# Mutating a minibinder against a bacterial four-helix bundle protein

Target sequence: MLKDLHERVPKFSKQYKYLLGEKMLGCCAECIVLINQISTERENEKRIVYVSEISINISKLLTYVRVANELHQLGKENAYFFLSEKILDILNQTENWKKFLQKR

Starting minibinder, 83 residues: GEEQKEALKEFLELIKELVGKVAEIIFEILFKVFEAKKKSGADDEELEEAVEALFDERFDAVEELVDEIQKAINLLEKIDKSQ

Co-folded model of the target and the binder:
């Protein structure tokens, strides 16, 4: 299990901290790029693709946050809970937004 | 409608701010990495340590960006549903 591996090889937590930070920011930056692309896109089929890509990046972000939490790399108590709730809310929102566009 | 015009105006201001925040974060990371590299010379281990020490700042940035991303999506979704 991931927790058992982390306890047996503490060096991994420091290496993963560097990697996870870059991955999480990357997901956020990609979402911002996609949001900007949607703002100038009038074709509904292309908008659906961009919203789907946002959902993918939000799901990746959630996974990286979960990994960071399992490796105890989140420095604030309860940081995982609050951030994961925000991320899940966005994921649900983008899925509903996608369904709206598909029915339009 | 008037509501759609207000949402578009808010979105345009928000996306400009958000792009600026991303650029600022990237610049700060590059600047801190550059300073660490200048101090360490070519020591990749010292560079990795400096970037690792930035993790808490990056996590705070991620939290802020998540909030701003949600605001931007809310505005775009509102515009879509008003059309």
């Amino acid at each position: 299990m991931l927790k058992d591996l982390h306890e047996r090889v503490p060096k991994f937590s420091k290496q993963y901290k560097y990697l996870l930070g870059e991955k999480m920011l990357g997901c956020c930056a990609e979402c911002i790029v996609l949001i900007n692309q949607i703002s100038t896109e009038r074709e509904n089929e292309k908008r659906i693709v961009y919203v789907s890509e946002i959902s993918i990046n939000i799901s990746k972000l959630l996974t990286y946050v979960r990994v960071a939490n399992e490796l105890h790399q989140l420095g604030k108590e309860n940081a995982y809970f609050f951030l994961s709730e925000k991320i899940l809310d966005i994921l649900n929102q983008t899925e509903n937004w996608k369904k709206f566009l598909q029915k339009r | 409608g008037e509501e759609q015009k207000e949402a578009l105006k808010e979105f345009l201001e928000l996306i400009k701010e958000l792009v600026g925040k991303v650029a600022e974060i990237i610049f700060e990371i590059l600047f801190k990495v550059f300073e660490a590299k200048k101090k360490s010379g070519a020591d990749d281990e010292e560079l990795e340590e400096a970037v690792e020490a930035l993790f808490d700042e990056r996590f705070d940035a991620v939290e802020e960006l998540v909030d701003e991303i949600q605001k931007a999506i809310n505005l775009l979704e509102k515009i879509d549903k008003s059309q």

The site on this bacterial four-helix bundle protein is mostly helical. Its hydrophobic middle includes target M24, L25, C28, I32, I35, L83 and I90, with target K14, K17 and Y18 toward one end and target R47, W97 and R104 toward the other. Helix 2 of the binder runs along this surface, with helix 1 beside it.

All complexes here are modeled, and all binding outcomes are predictions drawn from them, not measurements. Each variant is compared with its parent, the best design up to that point. Residues belong to the binder unless marked as the target's.

## F55→W, R58→M, F59→Q

This variant is a far poorer predicted binder. In the parent's helix 2, F55 lies against target K17, G21 and M24, R58 against target L25, and F59 against target A79 and L83. Tryptophan may crowd the first site, and glutamine brings an amide to a hydrophobic patch, but the variant has no reliable pose to confirm either idea.

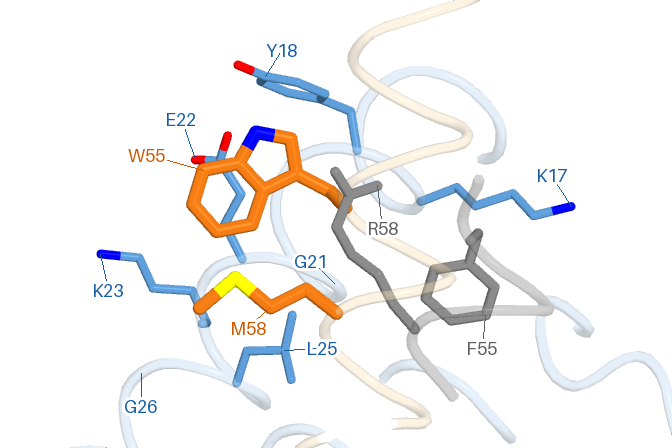
F55→W and R58→M laid onto the parent's pose near target K17, G21 and L25, with old side chains gray, new ones orange and target residues blue. The close-ups each come from a single predicted structure, whose polar contacts are dashed; the text follows the consensus of the predictions, so the two can differ.

## F11→N, I69→R

Together these mutations are predicted to impair binding severely. F11 in helix 1 covers target I35 and S39, while I69 in helix 2 meets target C28, I32 and I35. The variant cannot be placed with confidence. Burying an arginine among nonpolar residues is a plausible cause, as is losing the aromatic ring.

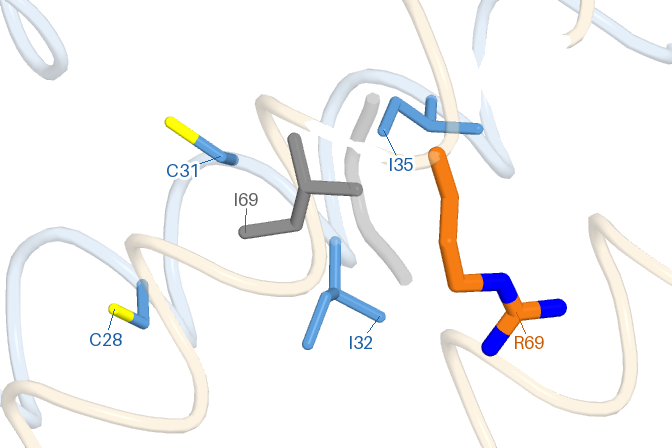
I69→R laid onto the parent's pose beside target C28, I32 and I35.

## L65→Y, D80→Y

The pair is expected to reduce affinity. Y65 keeps leucine's contact with target C28 and adds target L25. Near the end of helix 2, Y80 rests on target I38, R47 and W97 and hydrogen-bonds to the target I38 backbone. It gives up D80's salt bridges to target R47 and R104, a loss that may outweigh the added packing.

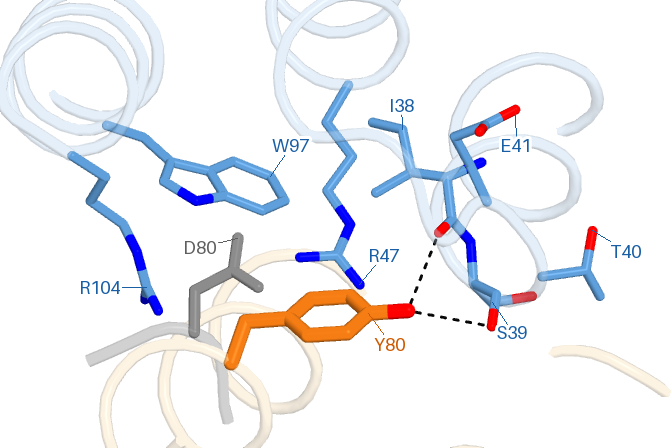
D80→Y among target I38, R47, W97 and R104.

## I15→W, L18→D, E52→Y

The result is a poorer predicted binder. In helix 1, W15 extends beyond target N36, now a hydrogen-bond partner, to target I32 and I35, but D18 loses leucine's hold on target I32. Y52 keeps target K17 and lets go of target K14. Placing a carboxylate beside a hydrophobic residue is one likely cost.

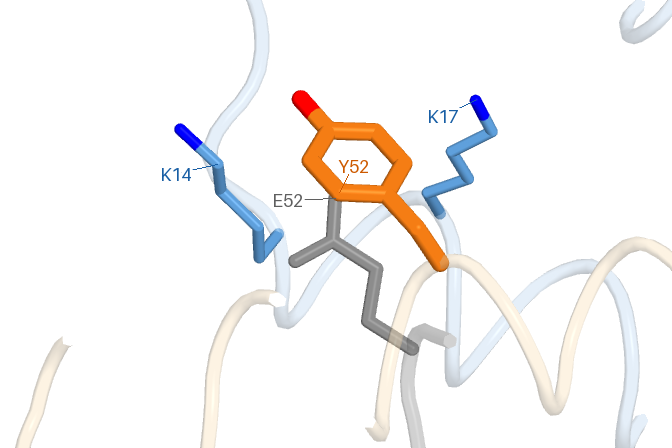
E52→Y beside target K14 and K17.

## V62→Y, L65→N, E77→D

Affinity is expected to fall sharply, and no dependable pose emerges. In the parent, V62 and L65 cover target M24, L25 and C28 in the middle of the site, where tyrosine may be too large and asparagine too polar. Aspartate also shortens the side chain that hydrogen-bonds to target Q93.

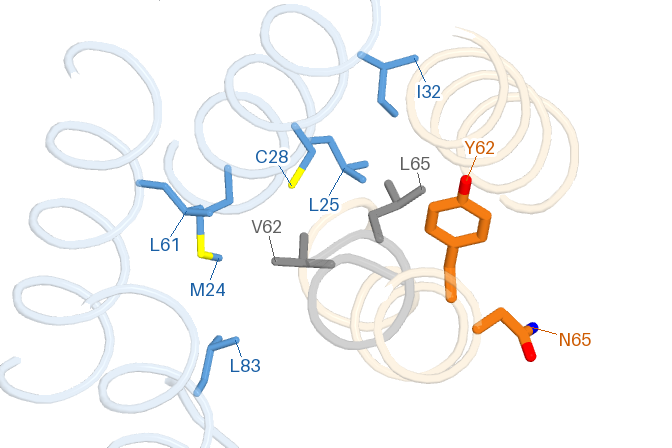
V62→Y and L65→N laid onto the parent's pose near target M24, L25 and C28.

## E52→R, F55→L

These mutations are predicted to impair binding. R52 makes no lasting contact, perhaps because target K14 and K17, the glutamate's neighbors, repel it. L55 retains target K17 but no longer covers target G21 and M24 as the flat ring does.

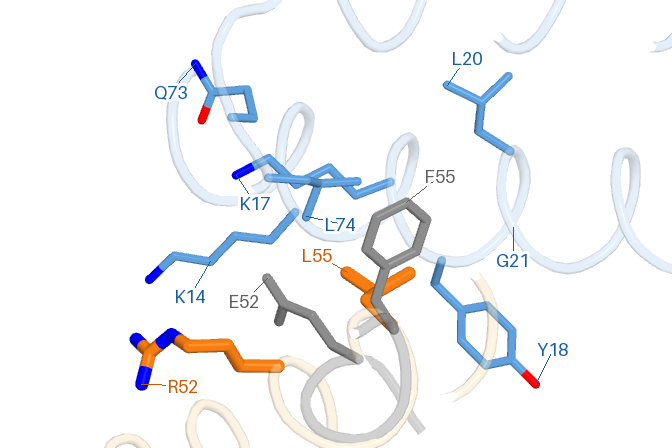
E52→R and F55→L near target K14, K17 and G21.

## E52→S, R58→I, V66→L

This variant is a better predicted binder and becomes the parent. S52 hydrogen-bonds to target K17 in place of glutamate's packing. I58 sits on target G21, whereas arginine lies on target L25. L66 reaches target L61, K86, I87 and I90, compared with target L83 and I87 for valine. Fuller nonpolar packing along helix 2 may explain the gain, though no single mutation can be credited.

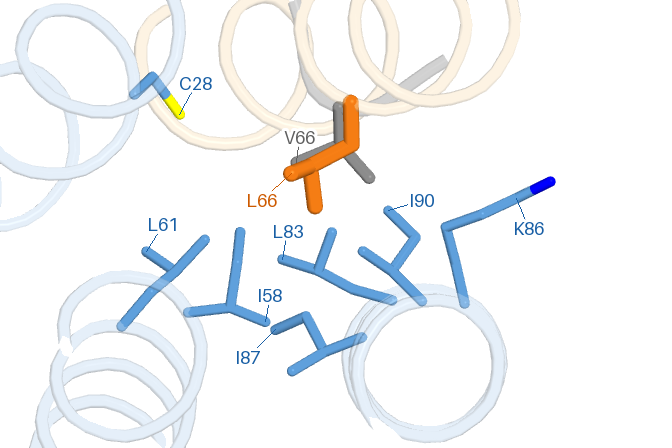
V66→L among target L61, K86, I87 and I90.

## L18→A, A42→M, V51→L

Predicted binding is essentially unchanged, so the parent stays. A18 still touches target I32, L51 still meets target Y18, and loop position 42 makes no steady contact with either side chain. Q70 loses its hydrogen bonds to target K86, D89 and Q93, suggesting that they contribute little.

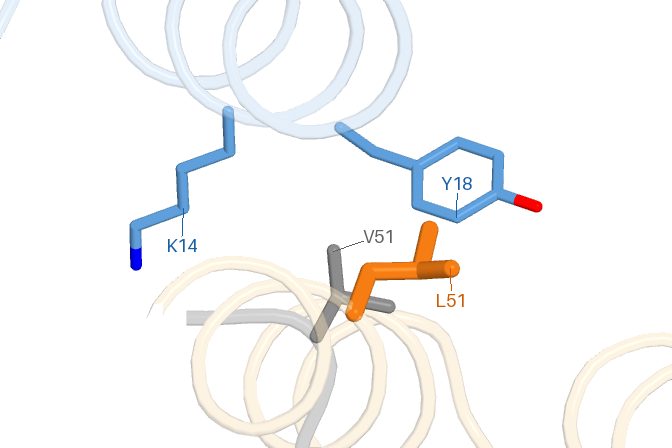
V51→L beside target K14 and Y18.

## V22→Y, V33→Y, Q70→F

The combination is expected to enhance affinity and is carried forward. In helix 1, Y22 spreads from valine's contact with target I32 onto target L25 and A29, while Y33 stays against target Y18. F70 trades glutamine's hydrogen bonds for packing along target D89 and Q93 and keeps target I90. The rings probably bury more surface, but their separate shares are unknown.

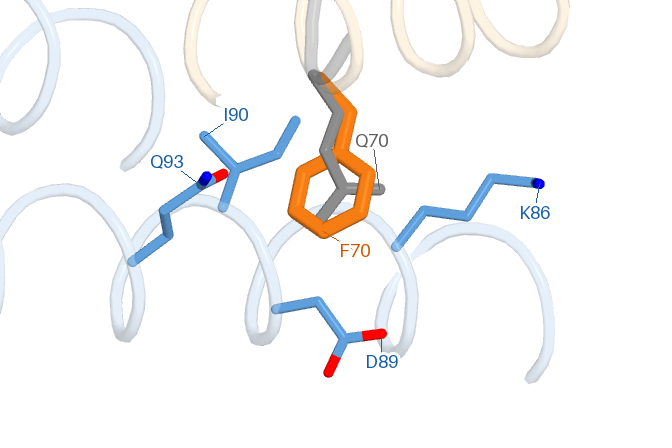
Q70→F against target D89, I90 and Q93.

## Y33→F, E77→Q

This pair leaves expected affinity about level and is not kept. F33 meets target Y18 just as tyrosine does, so the hydroxyl looks dispensable. Q77 stays on target W97 and hydrogen-bonds to the backbone of target Q93, suggesting that the position needs no charge.

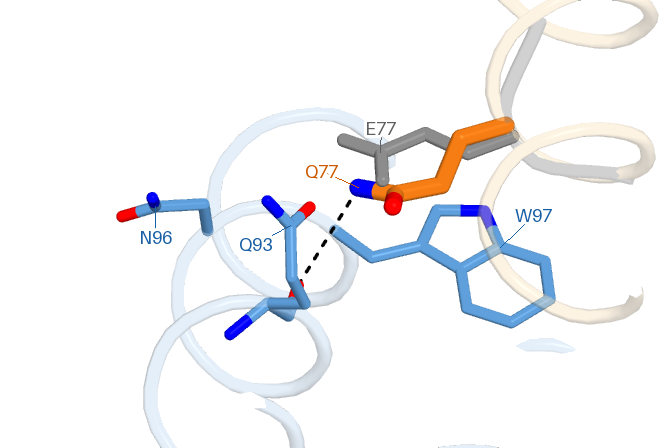
E77→Q near target Q93 and W97.

## I15→V, L54→A

Shortening these side chains is predicted to impair binding. I15 only grazes target I32, I35 and N36, valine still brushes the latter two, and position 54 has no steady contact before or after. The direct contacts explain little. The effect may be indirect, since Y33 leaves target Y18 and S52 loses its bond to target K17.

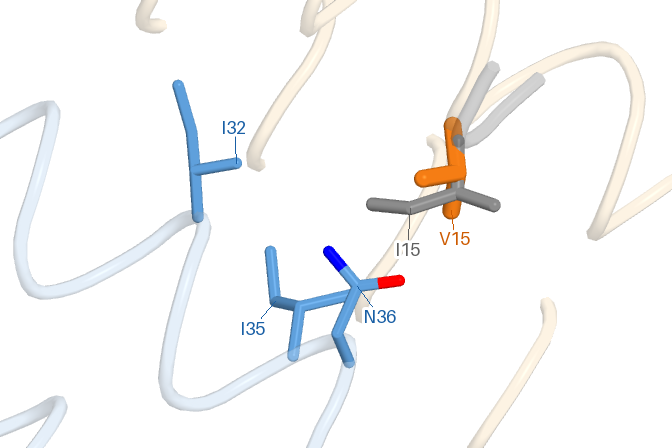
I15→V near target I32, I35 and N36.

## A72→L, E77→I

These helix 2 mutations give a better predicted binder, which becomes the parent. L72 puts a larger nonpolar group against target I35, alanine's existing partner. I77 drops the hydrogen bond to target Q93 but stays on target W97, whose indole should suit a hydrocarbon neighbor. Elsewhere, Y22 hydrogen-bonds to the target L25 backbone and D44 gains a salt bridge to target K14, so the benefit may be distributed.

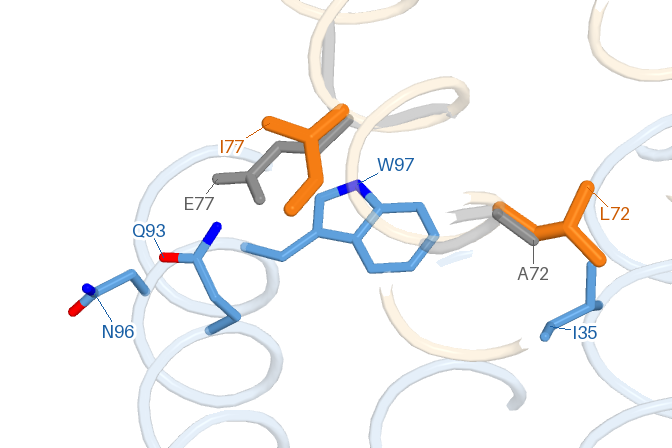
A72→L and E77→I beside target I35, Q93 and W97.

## L54→M, D67→E, I69→L

Although conservative, these mutations are expected to reduce affinity greatly. L54 rests on target Y18 in this parent, and methionine scarcely reaches it. E67 preserves the salt bridge to target K86. L69 keeps target C31 and I35 but loses target C28 and I32, hinting that isoleucine's branching matters as well as its hydrophobicity.

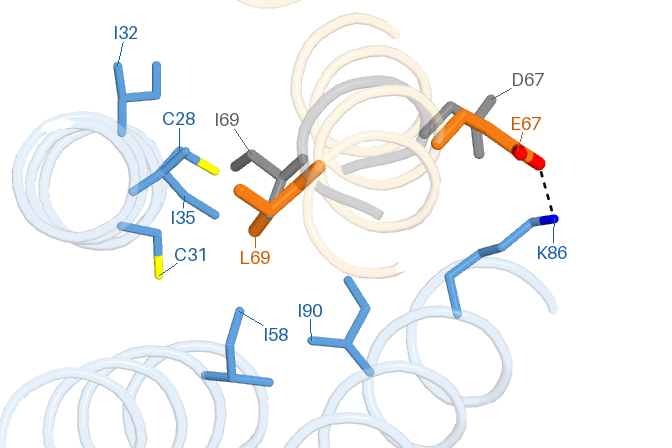
D67→E and I69→L near target K86, C28, C31, I32 and I35.

## K37→M, E48→D, F59→V

The variant is neither a better nor a poorer predicted binder, and the parent stands. Position 37 stays off the target, and D48 has only a faint version of E48's contact with target K14. V59 keeps target L74 while losing target M24, V65, A79 and L83. The contacts do not explain why so much lost packing is tolerated.

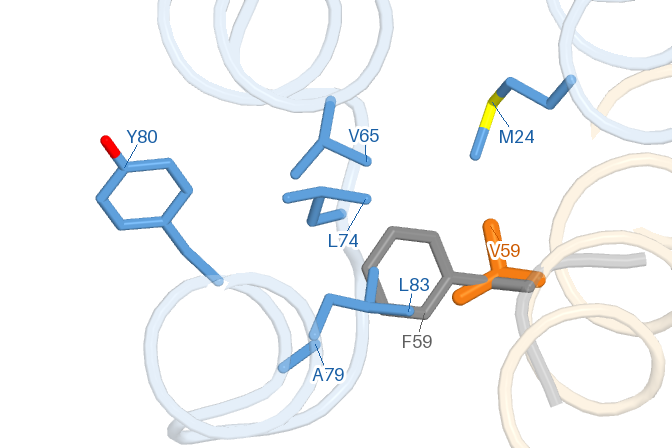
F59→V among target M24, V65, L74, A79 and L83.

## V19→Q, N74→S

No clear change in affinity is expected, and neither mutation is kept. Position 19 remains at the fringe, brushing target I32 and, as glutamine, target N36. Serine preserves asparagine's hydrogen bond to target Q93, so either small polar residue appears adequate there.

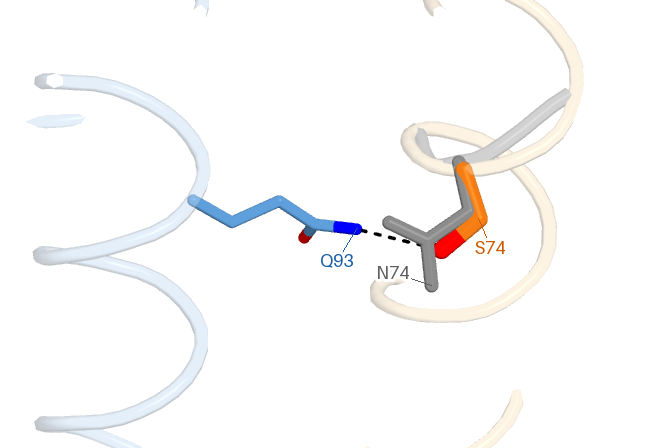
N74→S beside target Q93.

## L54→K, D56→K, D60→L

This set is predicted to impair binding heavily. None of the new helix 2 side chains holds a target contact. L54's packing on target Y18, D56's slight touch on target G75 and D60's salt bridge to target K76 all disappear. Removing acids and adding lysines probably also suits this lysine-rich end of the site badly.

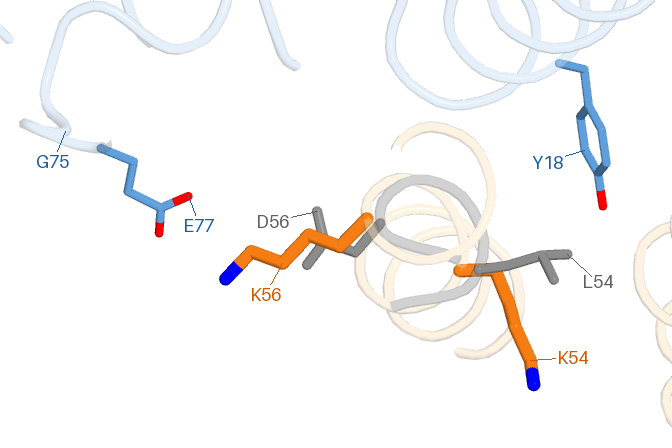
L54→K and D56→K near target Y18 and G75.

## F55→V, L65→F, I69→K

A much poorer predicted binder results. The parent's F55 spans target K17, L20, G21, M24, A68 and Q73, whereas valine reaches only target K17. F65 meets target C28 as leucine does. K69 retains only target C31 and brings a charge to a hydrophobic patch. The losses at 55 and 69 could each be responsible.

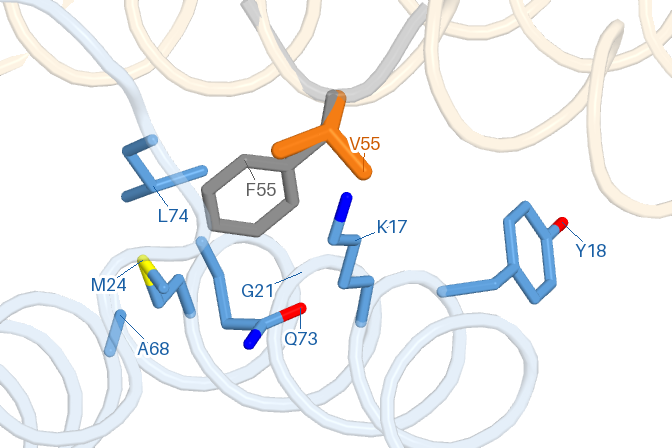
F55→V near target K17, G21, M24, A68 and Q73.

## L18→Y, D60→N, V62→I

Expected affinity drops steeply with these mutations. Y18 loses leucine's contact with target I32, and neutral N60 cannot keep the salt bridge to target K76. I62 holds target M24, L25 and C28 but loses target L61 and L83, while Y22 leaves target L25. The larger side chains may keep the helices from seating closely.

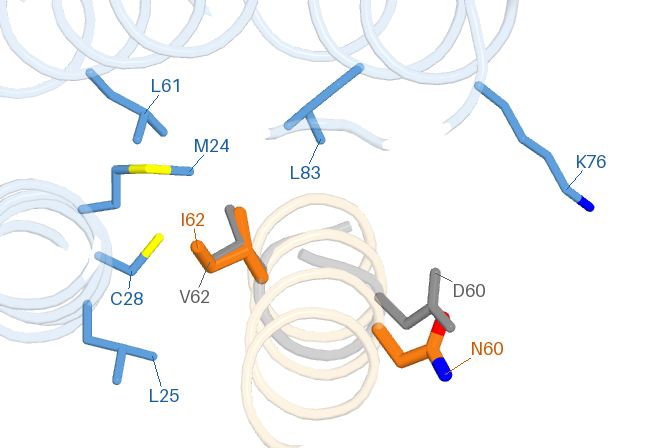
D60→N and V62→I near target K76, M24, L25, L61 and L83.

## The resulting design

The best design is the A72→L, E77→I variant, which also carries V22→Y, V33→Y, E52→S, R58→I, V66→L and Q70→F. It is a far better predicted binder than the starting design, and its interface is modeled with confidence.

Final sequence: GEEQKEALKEFLELIKELVGKYAEIIFEILFKYFEAKKKSGADDEELEEAVSALFDEIFDAVEELLDEIFKLINLLIKIDKSQ

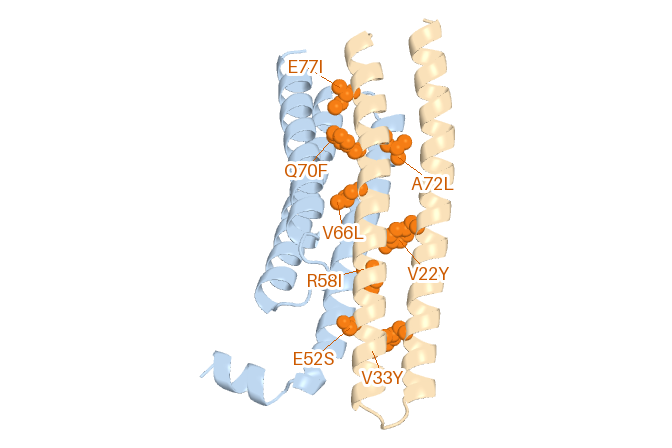
The whole final complex, with the target pale blue, the binder pale orange and side chains that differ from the start as orange spheres.

## What this target wants

Because every variant combines mutations, preferences at single positions are inferences. The predictions favor a continuous hydrophobic face on helix 2. It has phenylalanine at 55 over target G21 and M24, a compact valine at 62, leucine at 65 on target C28, and isoleucine at 69 against target C28, I32 and I35. Every variant that replaces one of these is a poorer predicted binder.

Around that core, the predictions favor nonpolar I58, L66, F70, L72 and I77, extending the face from target G21 to target W97. Helix 1 supports it with F11 on target I35 and rings at 22 and 33. At the rim, they favor acids at 60 and 80, paired with target K76 and with target R47 and R104, and a small polar residue at 52 beside target K17. There appears to be room for valine at 59, alanine at 18, phenylalanine at 33 and serine at 74.

The changes to avoid, on these predictions, are polar or charged side chains in the hydrophobic middle, added bulk at 62 or 65, aspartate or tyrosine at 18, replacement of L54, loss of the rim salt bridges, and positive charge near the target's lysines.